Substitutions in a nanobody directed at a DUF3846 domain-containing protein

The target was a DUF3846 domain-containing protein from Streptomycetaceae: MTITPSALLITPEADVVPVDLPVGSGDRLTVMYAVIRCRSVDVVALTDRLDMWLDDEGLYTQPVNLVATALARRFGRTYQAYHGPVLLTGGADEEGETVPLSKDKVLALLASLMDL

The starting nanobody, numbered sequentially along its chain, was: QVQLVESGGGSVQAGGSLRLSCAASGSTGRINAMGWFRQAPGKEREGVAALSRRIGKTYYADSVKGRFTVSLDNAKNTVYLQMNSLKPEDTALYYCAADSGTLRQFYEHVNADYWGQGTQVTVSA

Every structure and effect reported here came from computational prediction rather than measurement.

Once I to V at position 55 (CDR2) and R to E at position 104 (CDR3) were introduced, predicted binding was neither tighter nor weaker. The smaller valine touched less of the target's V41–V43 strand. R104 had hydrogen-bonded to target D42 and formed a salt bridge with D56, whereas glutamate merely rested against target L59. New contacts elsewhere may have compensated, and the starting sequence remained the baseline.

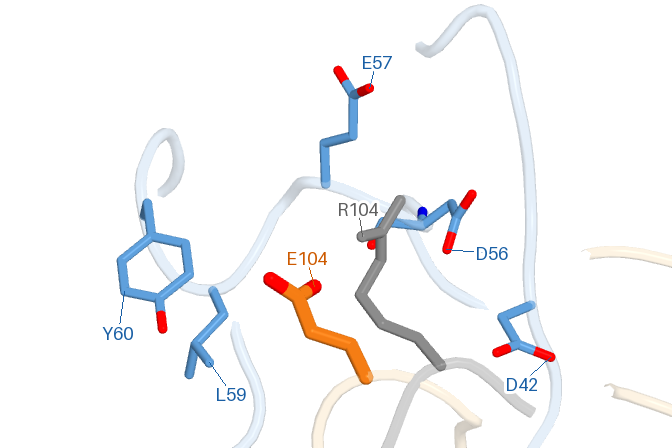
R104E near target D42, D56 and L59, with the old side chain gray, the new one orange and target residues blue. Only one of the repeated predictions is pictured each time, with dashes for its possible hydrogen bonds; the text follows the consensus of the predictions, so the two can differ.

Changing N to L at position 32 (CDR1), I to K at 55 and G to K at 101 (CDR3) seemed to hurt predicted binding greatly. No reliable complex emerged. Leucine could not replace the hydrogen bond from N32 to the target's V43 backbone, and both lysines brought charge near target valines, but their individual effects were inseparable.

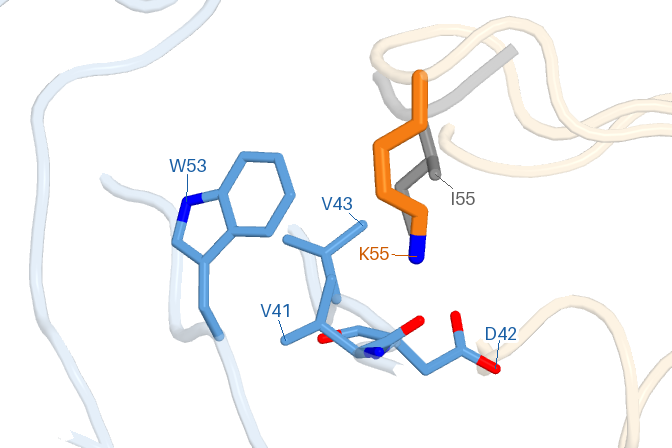
I55K overlaid on the baseline pose, with target V41, D42, V43 and W53.

In the design with S to E at position 52 (CDR2), I to V at 55 and T to K at 102 (CDR3), the modelled interaction was severely weakened. Its placement became uncertain. Valine at 55 had been tolerated earlier, so suspicion fell on the longer, charged side chains, which replaced small ones beside target V43 and D42.

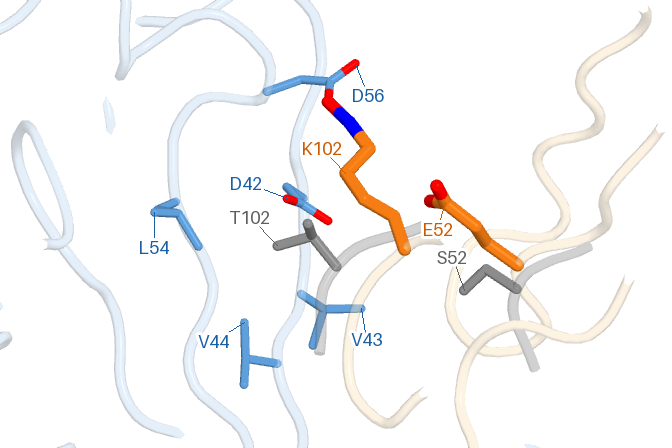
T102K and S52E near target D42, V43 and L54.

On the next prediction, R to Y at position 54 (CDR2) with T to V at 102 would make binding far weaker. No dependable arrangement was found. R54 had lain against target V43, W53 and A92 while pairing with D51, and tyrosine could not supply that positive charge.

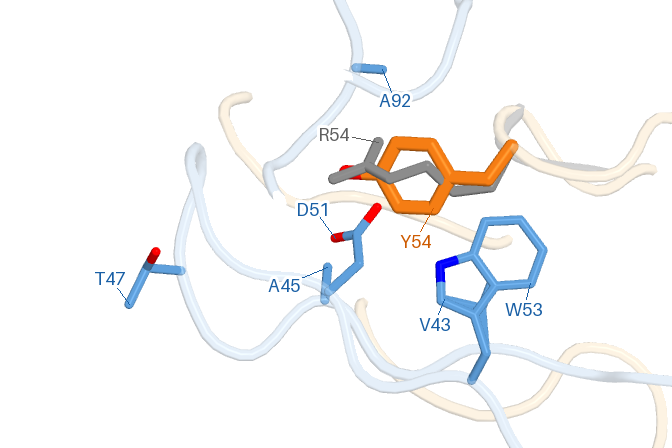
R54Y superimposed on the baseline pose, with target V43, D51, W53 and A92.

Taken alone, T to V at position 102 tended to worsen predicted binding. Valine kept the contact with target D42 and added L54 and Y82, but binder R54 and I55 lost some packing. The threonine hydroxyl may have suited this partly polar site better. The milder decline suggested that tyrosine at 54 had added damage in the preceding design.

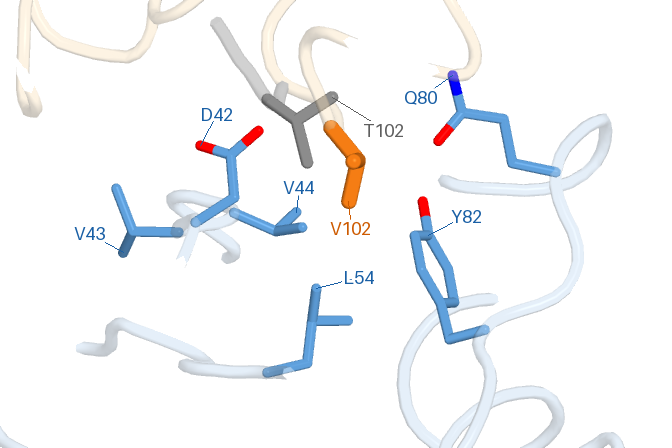
T102V with target D42, L54 and Y82.

With I to T at position 55 and D to H at 113 (CDR3), the binder was predicted to hold about as tightly as the baseline. Threonine only grazed target V41 and D42, and histidine gave up the salt bridge to target R77. Neither original interaction appeared essential.

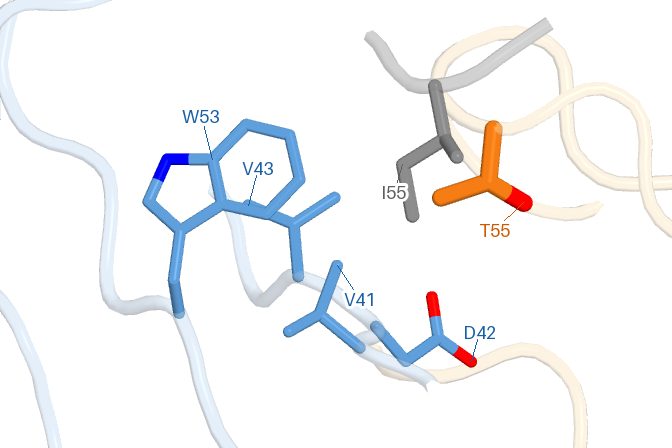
I55T beside target V41, D42 and W53.

The substitution of S to A at position 100 (CDR3) seemed to help predicted binding, and this design became the baseline. Alanine preserved the main-chain hydrogen bond with target A45 but lost serine's bond to R77. Binder R30, T102 and Q105 gained packing against target L46, L54 and Q80, respectively. A small nonpolar side chain perhaps let the loops settle better along the strand.

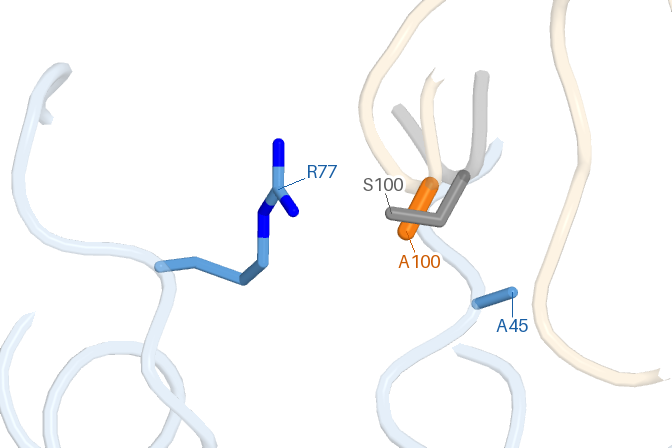
S100A with target A45 and R77.

In the design carrying S to I at position 52 and G to M at 101, the computed interaction was greatly weakened. The nanobody could not be placed reliably. Both original residues had only brushed the target around V43, and the larger replacements may have found too little room.

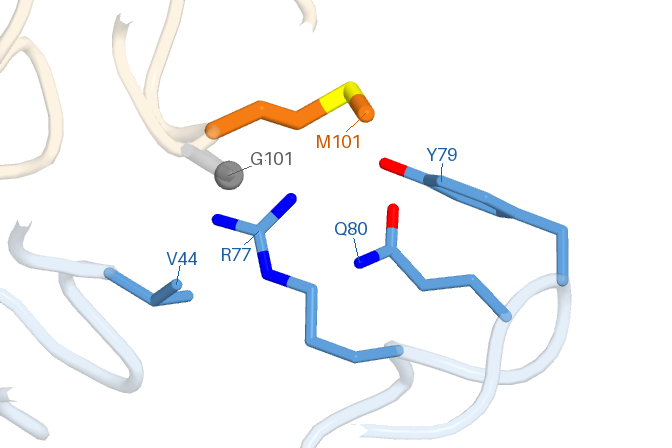
G101M near target V44, R77, Y79 and Q80.

According to the model, G to R at position 29 (CDR1) with N to T at 32 would make binding stronger, and both were carried into the baseline. Arginine lay against target D48, which glycine had scarcely reached, despite the like charge of target R49 nearby. Threonine gave up the hydrogen bond to the target's V43 backbone but touched both V43 and A45, a nonpolar patch plausibly suited to its methyl group. Neither substitution could be credited separately.

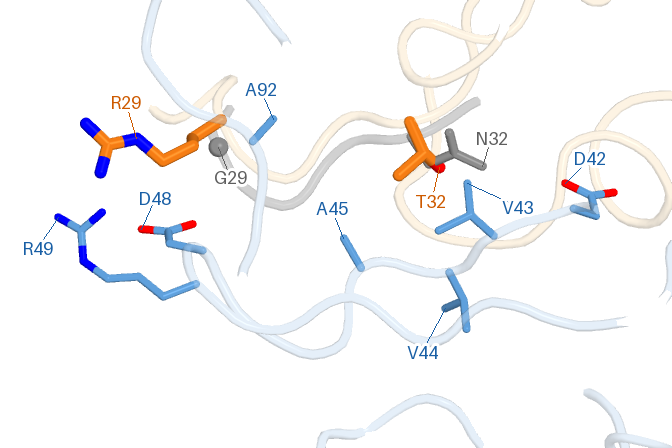
N32T and G29R with target V43, A45, D48 and R49.

The pairing of Q to L at position 105 with N to D at 111, both in CDR3, tended to worsen predicted binding sharply. No credible complex resulted. Q105 had rested against target Q80, and N111 had skimmed Y79. Removing one amide and placing a charge on the other may have mismatched this polar, uncharged surface.

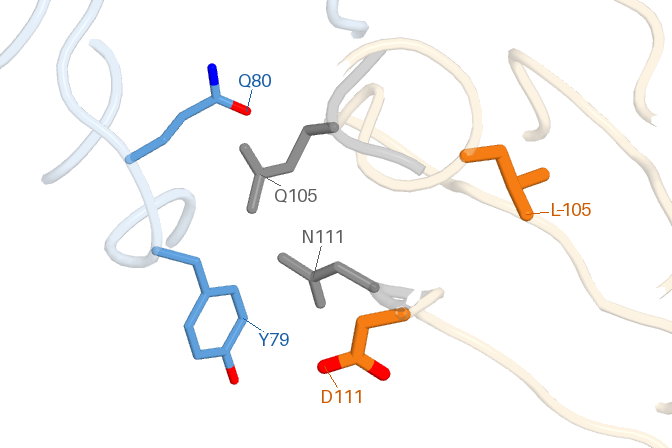
Q105L and N111D laid onto the baseline pose, with target Y79 and Q80.

Once D to N at position 113 was introduced, predicted affinity was essentially unchanged, and the baseline stood. The neutral amide lost the salt bridge and only brushed target R77, again suggesting that this charge pair contributed little.

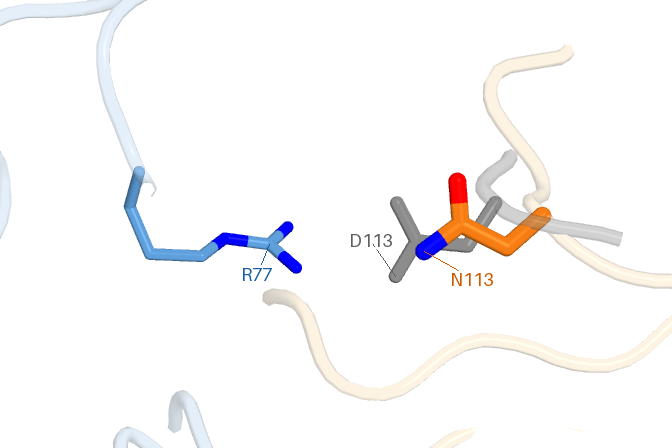
D113N beside target R77.

Changing R to W at position 30 (CDR1), A to L at 100 and E to R at 108 (CDR3) seemed to hurt predicted binding. Tryptophan still touched target T47 and D48 but lost arginine's packing and hydrogen bond at A45. Leucine retained the main-chain bond to A45, while R108 lost the hydrogen bond to target Y60. Either missing bond could have contributed.

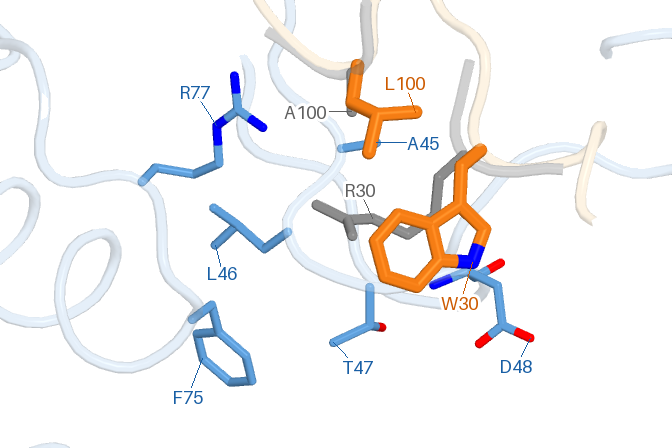
R30W and A100L with target A45, T47, D48 and R77.

In the design with R to I at position 30, Y to S at 59 (CDR2) and T to V at 102, the modelled interaction was much weakened. Isoleucine, like tryptophan, lost target A45, and serine no longer reached target D56. Valine lacked the main-chain bond that T102 had made to target V43, and the hydrogen bonds from binder R104 to target D42 and binder E108 to target Y60 also disappeared. The damage was probably shared.

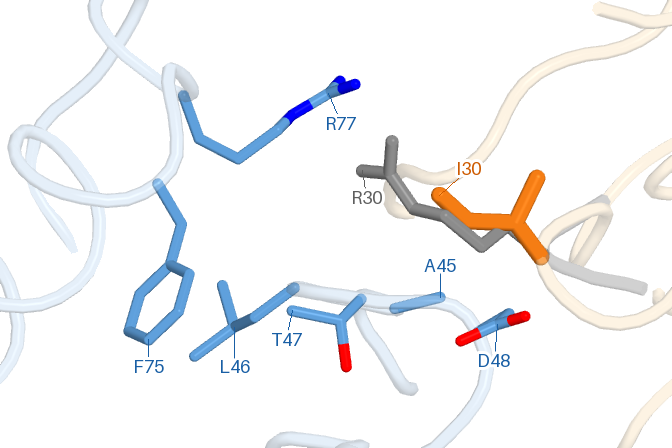
R30I with target A45, T47 and D48.

On this prediction, H to F at position 109 (CDR3) would leave binding about the same, and it was not retained. Histidine had made no lasting contact, whereas phenylalanine found a hydrophobic partner in target L59. Losses at target A45 and D42 may have offset that gain.

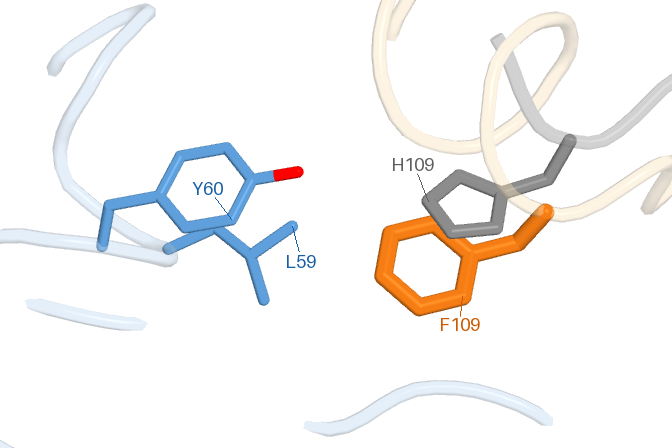
H109F near target L59 and Y60.

Together, D to S at position 99, Y to F at 107 and H to F at 109, all in CDR3, tended to improve predicted binding, and they entered the baseline. Serine gave up a salt bridge to target R77, F109 again met target L59, and residue 107 had no persistent target contact in either form. Since F109 alone had been neutral, the gain apparently required at least one other substitution, although the contacts did not explain why.

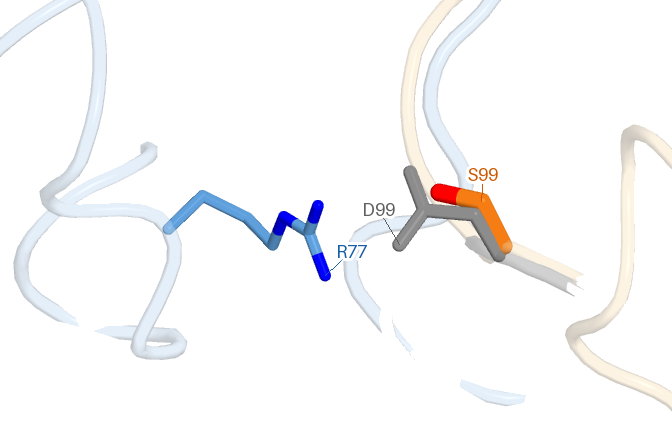
D99S beside target R77.

That design was the best overall, with a confidently modelled interface and far stronger predicted binding than the start. It carried R29, T32, S99, A100, F107 and F109: QVQLVESGGGSVQAGGSLRLSCAASGSTRRITAMGWFRQAPGKEREGVAALSRRIGKTYYADSVKGRFTVSLDNAKNTVYLQMNSLKPEDTALYYCAASAGTLRQFFEFVNADYWGQGTQVTVSA

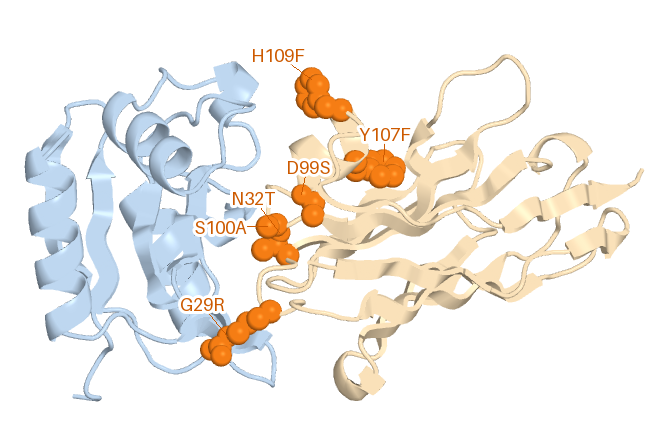
The final complex, with the target pale blue, the binder pale orange and side chains differing from the start as orange spheres.

The predictions favored a binder that followed the target's V41–T47 strand, with main-chain hydrogen bonds from binder positions 100, 103 and 104 to target A45 and D42. Around these, they favored alanine at 100, threonine at 102, and arginine at 54 to span target W53 and D51. In CDR1, the best design used threonine at 32 against target V43 and A45, arginine at 30 to reach the A45 backbone, and arginine at 29 beside D48. Binder K57 paired with target D56 and E108 bonded to target Y60, although neither was tested alone.

Salt bridges to target R77 appeared dispensable, and binder position 55 tolerated valine or threonine. The predictions argued against valine at 102 and tyrosine at 54 and, on the weaker evidence of combined substitutions, against bulk at 52 and 101, hydrophobic residues at 30, and replacing the amides at 105 and 111 together.